Researcher: An arginine on a helix stands out at this site, hydrogen-bonding to the backbone of the starting nanobody's CDR3. The target is a SUF system NifU family Fe-S cluster assembly protein from Spirochaetaceae.

Target sequence: MSLYKETLMKHFRDPQFKRELTNYQEMEDGVNPSCGDNITLYLNKNDNIIEEISFTGNGCAISMASADILCSIITKTTDPKAVILEFIQMITGGDITFKDDLEVLNVFKEMQNFPARRSCAILPWKTLEKVLS

Starting nanobody, numbered sequentially rather than by an antibody scheme: QVQLQESGGGLVQAGSSLRLACAATGSTDFLDAMGWYRQAPGKQRGMVAIIYANDNTNYADSVKGRFTISRDNAKNTVYLQMNSLKPEDTATYYCHARDLLSGPSSADEYNYWGQGTQVTVSS

The two are predicted to dock like this:
């Protein structure tokens, strides 16, 4: 019943990807104007594949957990731009279900019920979209 | 769905110490922050100290070095150790807790407040 909240709290309390990479190729800052949450992504990529990614930042549990979860799965796809689009569509009301290595993203479906939290969940994904454009 | 009960307030002389406690009951597993706010007569409620679920803390400048917030997770209780109390610390102290689903506004659903405990510091 509260599995999504348990997952979000785990990634907020004990993030696995919250650090600055020592040898990053690219970085990008993102700020949520609604609440002032901020994030910086650090990444290494080769063509369409993100090989290594991490984040730093300050913000609510949802934006920080979203960043940690993003970092944990985005290296497992060969089409990160498509995953970003699908994630944002899911948050904004789309009927999208992630499979296999991306299945953890489904915990964010509950954010459809909390429109005020949508921008928190999307922040790291919009930041990544910026650096990949 | 969260109830907060403050204790530990009172009347003390300047320079004394007090320790406030706030026990949380109910659906406490998903609180992402707990803390203390205070309100003196004629003033707006202001932040004193916050402890986050990731153990980060934040303090108002006026209490840094004198007040310490801590948490006992086994008891779902947050403490405010108040040292070197001054007359300007006189206020009603409110426990606050925030669910991870709370919106940007502190007045929104999923923000919980205690009833307050009075701290009075005489000179």
């Amino acid at each position: 019943m509260s599995l999504y909240k348990e997952t979000l709290m785990k990634h907020f309390r004990d993030p696995q990807f919250k650090r600055e990479l020592t040898n990053y190729q690219e970085m990008e800052d993102g700020v949520n104007p609604s609440c002032g949450d901020n994030i910086t992504l650090y990444l290494n990529k080769n063509d369409n594949i993100i090989e290594e990614i991490s984040f730093t930042g300050n913000g609510c549990a949802i934006s920080m957990a979203s960043a940690d979860i993003l970092c944990s799965i985005i290296t497992k796809t060969t089409d990160p731009k498509a995953v970003i689009l699908e994630f944002i569509q899911m948050i904004t009301g789309g009927d999208i279900t992630f499979k296999d290595d991306l299945e953890v993203l489904n915990v964010f479906k509950e954010m459809q019920n909390f429109p005020a939290r949508r921008s928190c969940a999307i922040l790291p994904w919009k930041t990544l979209e910026k650096v990949l454009s | 769905q969260v109830q907060l009960q403050e204790s530990g307030g009172g009347l003390v002389q300047a320079g004394s110490s007090l320790r406030l406690a706030c026990a949380a009951t109910g659906s406490t597993d998903f609180l992402d922050a707990m803390g203390w706010y205070r309100q003196a007569p004629g003033k707006q409620r202001g932040m004193v100290a916050i402890i986050y679920a990731n153990d980060n803390t934040n303090y108002a400048d006026s209490v840094k070095g004198r007040f310490t917030i801590s948490r006992d997770n086994a008891k779902n209780t947050v403490y405010l150790q108040m040292n070197s109390l001054k007359p300007e610390d006189t206020a009603t102290y409110y426990c606050h807790a925030r669910d991870l689903l709370s919106g940007p506004s502190s007045a929104d659903e999923y923000n919980y407040w205690g009833q307050g405990t009075q701290v009075t510091v005489s000179s």

Modeller: That is the target's Arg117. The same loop lays Leu100 against the target's Lys5, Leu8, Met9, Ala61 and Ile62, while CDR2 covers the target's Phe12. All structures and binding effects here are computed, not measured. Each mutant is compared with the template, the best design so far.

Researcher: What does D99N/L100Y do in CDR3?

Modeller: It is predicted to bind far more weakly, with no reliable placement on the target. Asn cannot keep Asp99's salt bridge to the target's Lys5, and Tyr may be too bulky for Leu100's niche. The template stays.

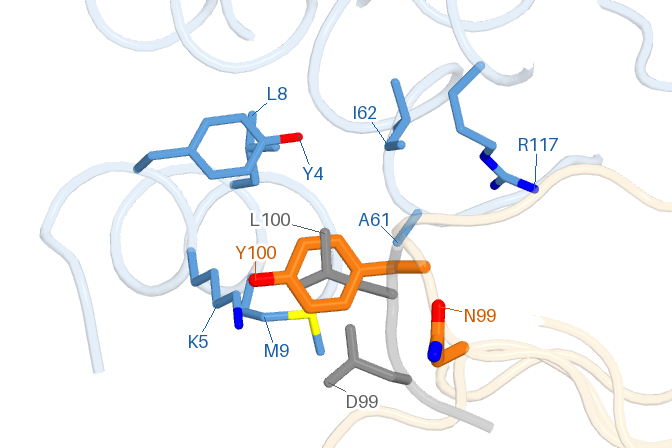
D99N/L100Y near Lys5, Leu8 and Met9, with old side chains gray, new ones orange and target residues blue. Throughout, dashed lines are the polar contacts of just the one model drawn; some don't hold up in repeat predictions, and the text doesn't count them.

Researcher: And D32E, in CDR1?

Modeller: The modelled interface improves, making this the template. Asp32 only rested against the target's Ala61. Glu keeps that contact, hydrogen-bonds to Ala61's backbone and forms a salt bridge with Arg117. Its extra methylene probably brings the carboxylate within reach of both.

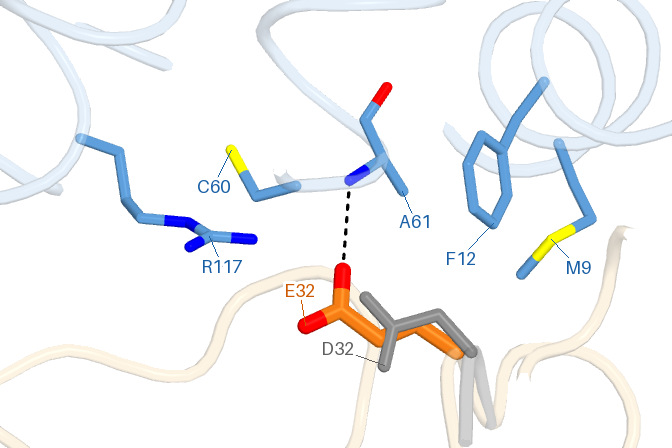
D32E beside the target's Ala61 and Arg117.

Researcher: How about Y52W/S102P, in CDR2 and CDR3?

Modeller: It is a better predicted binder, and both mutations carry forward. Trp's broader ring covers the target's Cys60 as well as Phe12. Pro102 trades serine's backbone bond to Arg117 for contact with the target's Phe114. The binder's Asn56 gains a hydrogen bond to the target's Asn58, and Leu101 reaches Met111, though Asp99's salt bridge opens. Credit cannot be divided between the two.

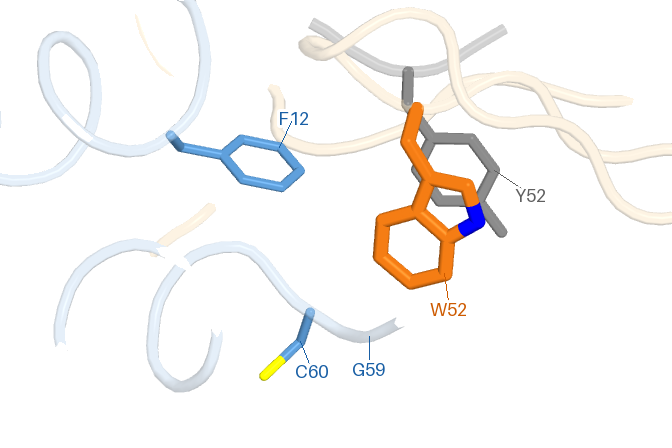
Y52W with the target's Phe12, Gly59 and Cys60.

Researcher: What follows from W52Y/Y110G?

Modeller: A much weaker binder is expected, so neither is kept. Tyr52 only grazes Phe12 and misses Cys60, and Asn56's hydrogen bond disappears. In CDR3, Tyr110 hardly met Arg117 and Gly makes no lasting contact, but losing that ring could also loosen the loop.

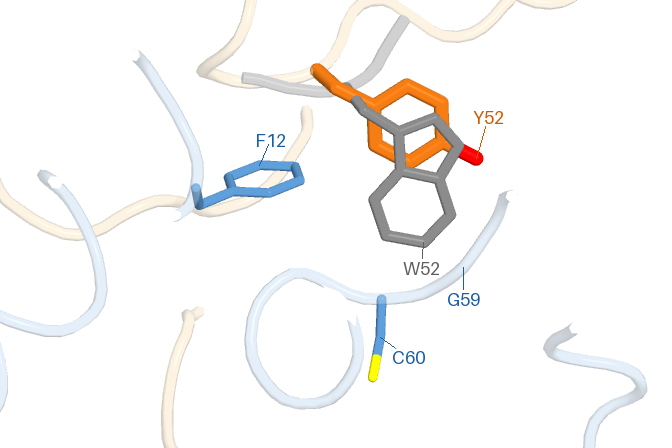
W52Y with the target's Phe12, Gly59 and Cys60.

Researcher: And A53S, in CDR2?

Modeller: The modelled interface deteriorates sharply, leaving the template unchanged. Ala53 lay against Phe12; Ser meets the target's Arg13 instead, and the binder's Leu101 loses Met111. A hydroxyl probably suits that aromatic surface less than a plain methyl does.

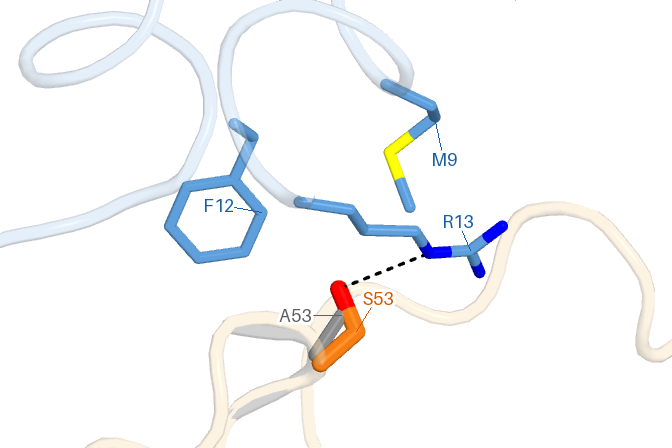
A53S among the target's Met9, Phe12 and Arg13.

Researcher: What about L100I/L101Y, in CDR3?

Modeller: This mutant is predicted to bind more tightly and becomes the template. Ile100 keeps leucine's contacts and adds Ala61, which Leu100 no longer touched. Tyr101 retains the target's Lys5, Met111 and Phe114, extends to Leu8 and Glu110, and makes a backbone hydrogen bond to Lys5. Asp99's salt bridge returns, while the binder's Phe30 leaves Met9. Together the pair seems to fill this largely hydrophobic surface better.

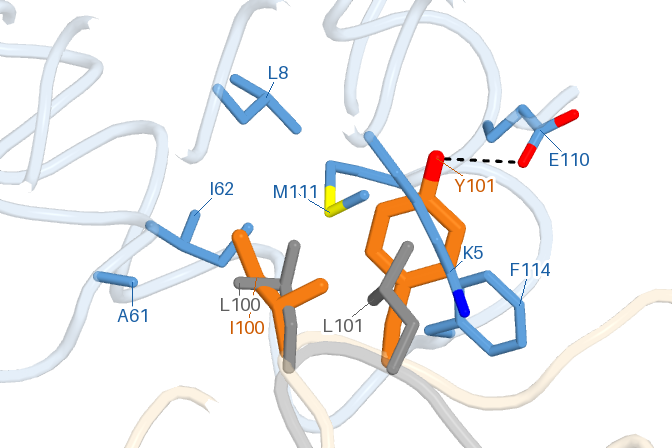
L100I/L101Y with the target's Lys5, Leu8, Ala61, Met111 and Phe114.

Researcher: How does W52H/N54G fare in CDR2?

Modeller: It is a far poorer predicted binder, with no dependable pose, and is dropped. Both original residues touched Phe12, and Trp52 also reached Cys60. Shrinking them together plausibly removes too much of that cover.

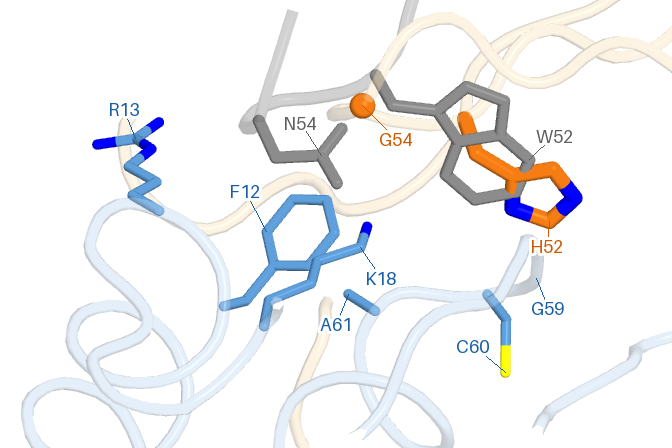
W52H/N54G near the target's Phe12, Arg13 and Cys60.

Researcher: And E32S/Y101F?

Modeller: It is predicted to bind much worse, so the template holds. The nanobody docks differently. Short, neutral Ser32 loses the bonds to Ala61 and Arg117 and just brushes the target's Gly59 and Cys60. Phe101 leaves Glu110, Met111 and Phe114 for the patch Ile100 occupied. With the pose shifted, the value of tyrosine's hydroxyl remains unclear.

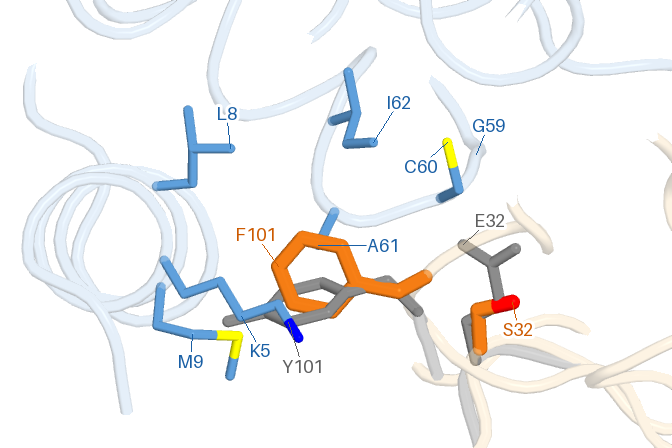
E32S/Y101F near the target's Leu8, Cys60 and Ala61, with the old binder overlaid on the new pose.

Researcher: What does E32Y/D99E give?

Modeller: The modelled interface deteriorates greatly, and both are discarded. In an altered pose, Tyr32 abandons Ala61 and Arg117, hydrogen-bonding to the target's Asp37 and lying against Gly59 and Cys60. Glu99 keeps the negative charge but loses Lys5. A new hydrogen bond apparently cannot replace the lost salt bridges.

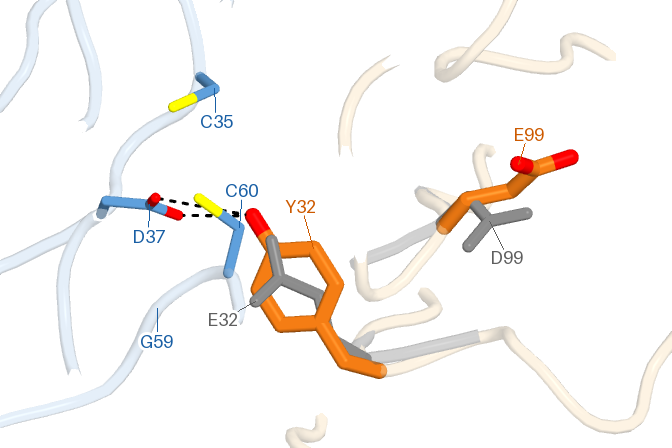
E32Y/D99E near the target's Asp37, Gly59 and Cys60, with the old binder overlaid on the new pose.

Researcher: Then N54H/A107G?

Modeller: It is expected to be a much weaker binder and is not retained. His54 keeps Phe12 and adds Arg13, while position 107 in CDR3 has no persistent target contact either way. The contacts do not explain the drop.

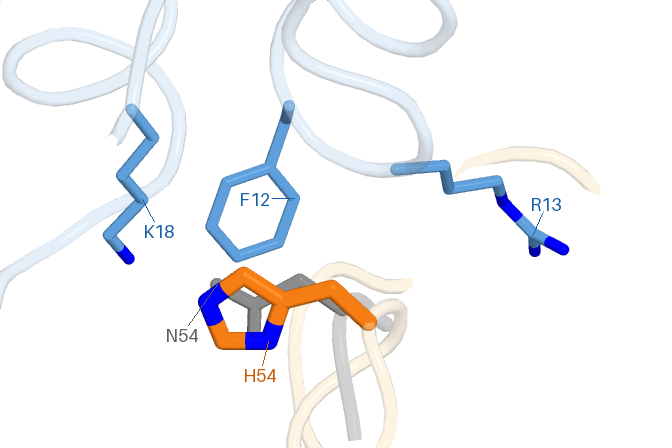
N54H beside the target's Phe12, Arg13 and Lys18.

Researcher: And N56D/P102G, in CDR2 and CDR3?

Modeller: It is predicted to bind better and takes over as the template. Asp56 loses the hydrogen bond to the target's Asn58. Gly102 gives up proline's contact with Phe114 but restores the backbone bond to Arg117, perhaps through greater flexibility. The binder's Tyr110 now meets Phe114, and Ala53 reaches Arg13. Neither mutation's share is isolated.

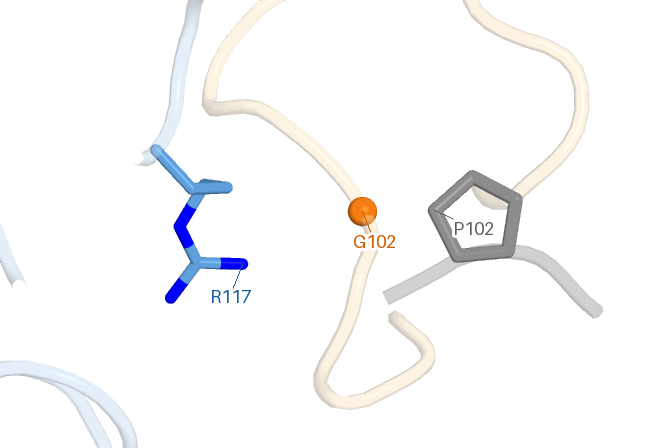
P102G beside the target's Arg117, with the old binder overlaid on the new pose.

Researcher: What happens with I100W, in CDR3?

Modeller: Predicted binding is far weaker, and no trustworthy pose emerges. Ile100 nestled among Leu8, Met9, Ala61 and Ile62 with its backbone bonded to Arg117. An indole is probably too large for that space, so Ile stays.

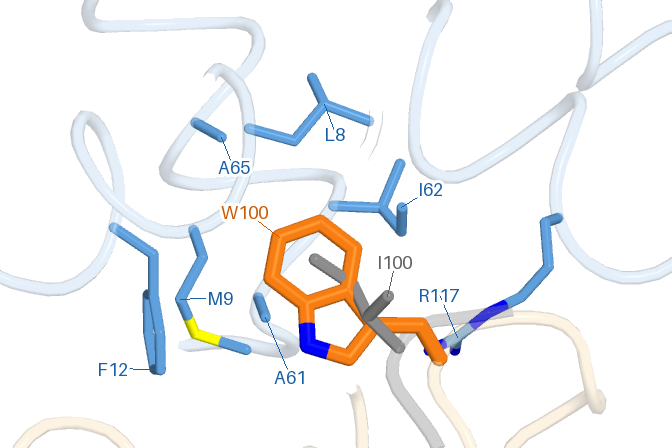
I100W amid the target's Leu8, Met9, Ala61 and Ile62.

Researcher: How about N54H/G103H?

Modeller: This is a much poorer predicted binder, and the template stands. His54 still touches Phe12, but the binder's Ala53 loses Arg13. In CDR3, Gly103 scarcely reached Arg117, whereas His lies against it and the target's Ala116. Added contact is no guarantee, then. Both His54 mutants fare badly, casting suspicion on that mutation without isolating it.

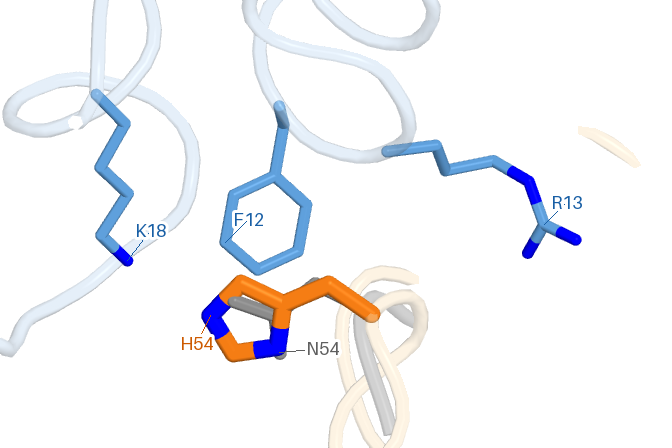
N54H near the target's Phe12, Arg13 and Lys18.

Researcher: And A53G/Y101M?

Modeller: The modelled interface deteriorates markedly, so neither carries forward. Without its methyl, position 53 only skims Phe12 and Arg13. Met101 keeps Met111 and Phe114, swaps Lys5 and Glu110 for the target's Tyr4 and Ile62, and gains a backbone bond to Arg117. Meanwhile Glu32's salt bridge breaks and Ile100 loses Ile62, which may outweigh both that bond and the easing of a like-charge approach between the binder's Arg98 and Arg117.

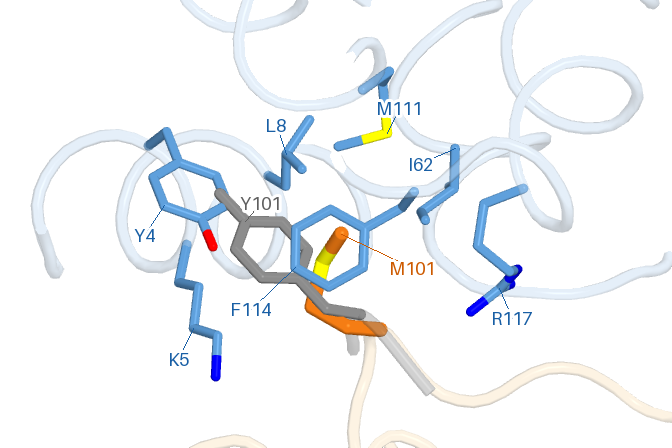
Y101M with the target's Tyr4, Ile62, Met111 and Phe114.

Researcher: What does I100F/G102P do?

Modeller: It is predicted to bind far worse and is set aside. Phe100 touches the same side chains as Ile, and Pro102 regains Phe114, but both positions lose their backbone bonds to Arg117. Asp99's salt bridge and Tyr110's hold on Phe114 also go. Proline appeared in an earlier template, so the ring at 100 is the likelier cause.

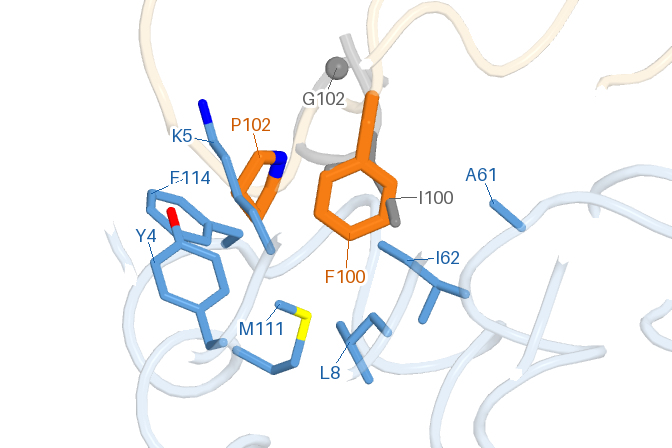
I100F/G102P with the target's Lys5, Leu8, Ile62 and Phe114.

Researcher: And E32L, in CDR1?

Modeller: A far weaker binder is expected, so Glu stays. Leu can make neither the hydrogen bond to Ala61 nor the salt bridge to Arg117, and rests on Gly59 in a changed pose. Every uncharged replacement here accompanies such a shift, suggesting that the carboxylate helps orient the nanobody.

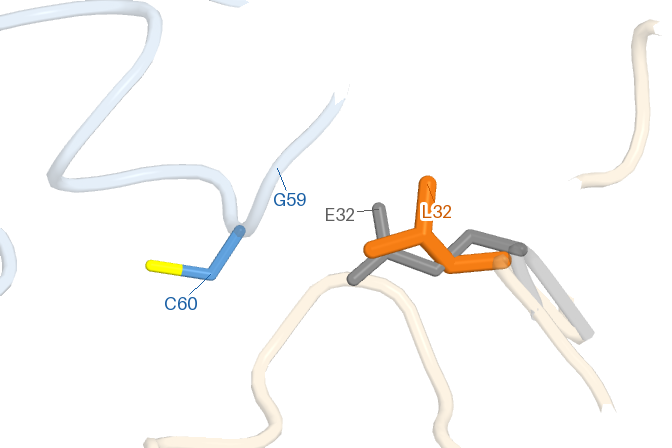
E32L near the target's Gly59 and Cys60, with the old binder overlaid on the new pose.

Researcher: Which design is best overall?

Modeller: The template reached with N56D/P102G, which carries D32E/Y52W/N56D/L100I/L101Y/S102G relative to the start. It is predicted to bind far more tightly than the starting nanobody, with a confidently modelled interface.

Final sequence: QVQLQESGGGLVQAGSSLRLACAATGSTDFLEAMGWYRQAPGKQRGMVAIIWANDDTNYADSVKGRFTISRDNAKNTVYLQMNSLKPEDTATYYCHARDIYGGPSSADEYNYWGQGTQVTVSS

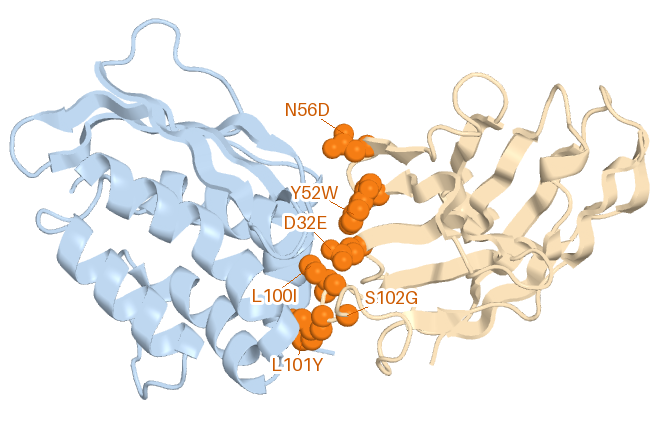
The whole final complex, with the target pale blue, the binder pale orange and side chains that differ from the start as orange spheres.

Researcher: So what does this target want?

Modeller: The predictions favor surrounding its Arg117 with Glu32's carboxylate and the backbone of Ile100 and Gly102, while Asp99 pairs with its Lys5. Position 100 suits a branched aliphatic side chain against the target's Leu8, Met9, Ala61 and Ile62. Next door there is room for Tyr101 across the target's Met111 and Phe114, with Tyr110 also on Phe114. Around the target's Phe12, they favor a broad ring at 52, a methyl at 53 and Asn at 54.

They disfavor aromatics at 100, uncharged residues at 32, Ser or Gly at 53, and probably His at 54. The clearest evidence is for Glu32, Ala53 and avoiding Trp100, since the other preferences rest on paired mutations.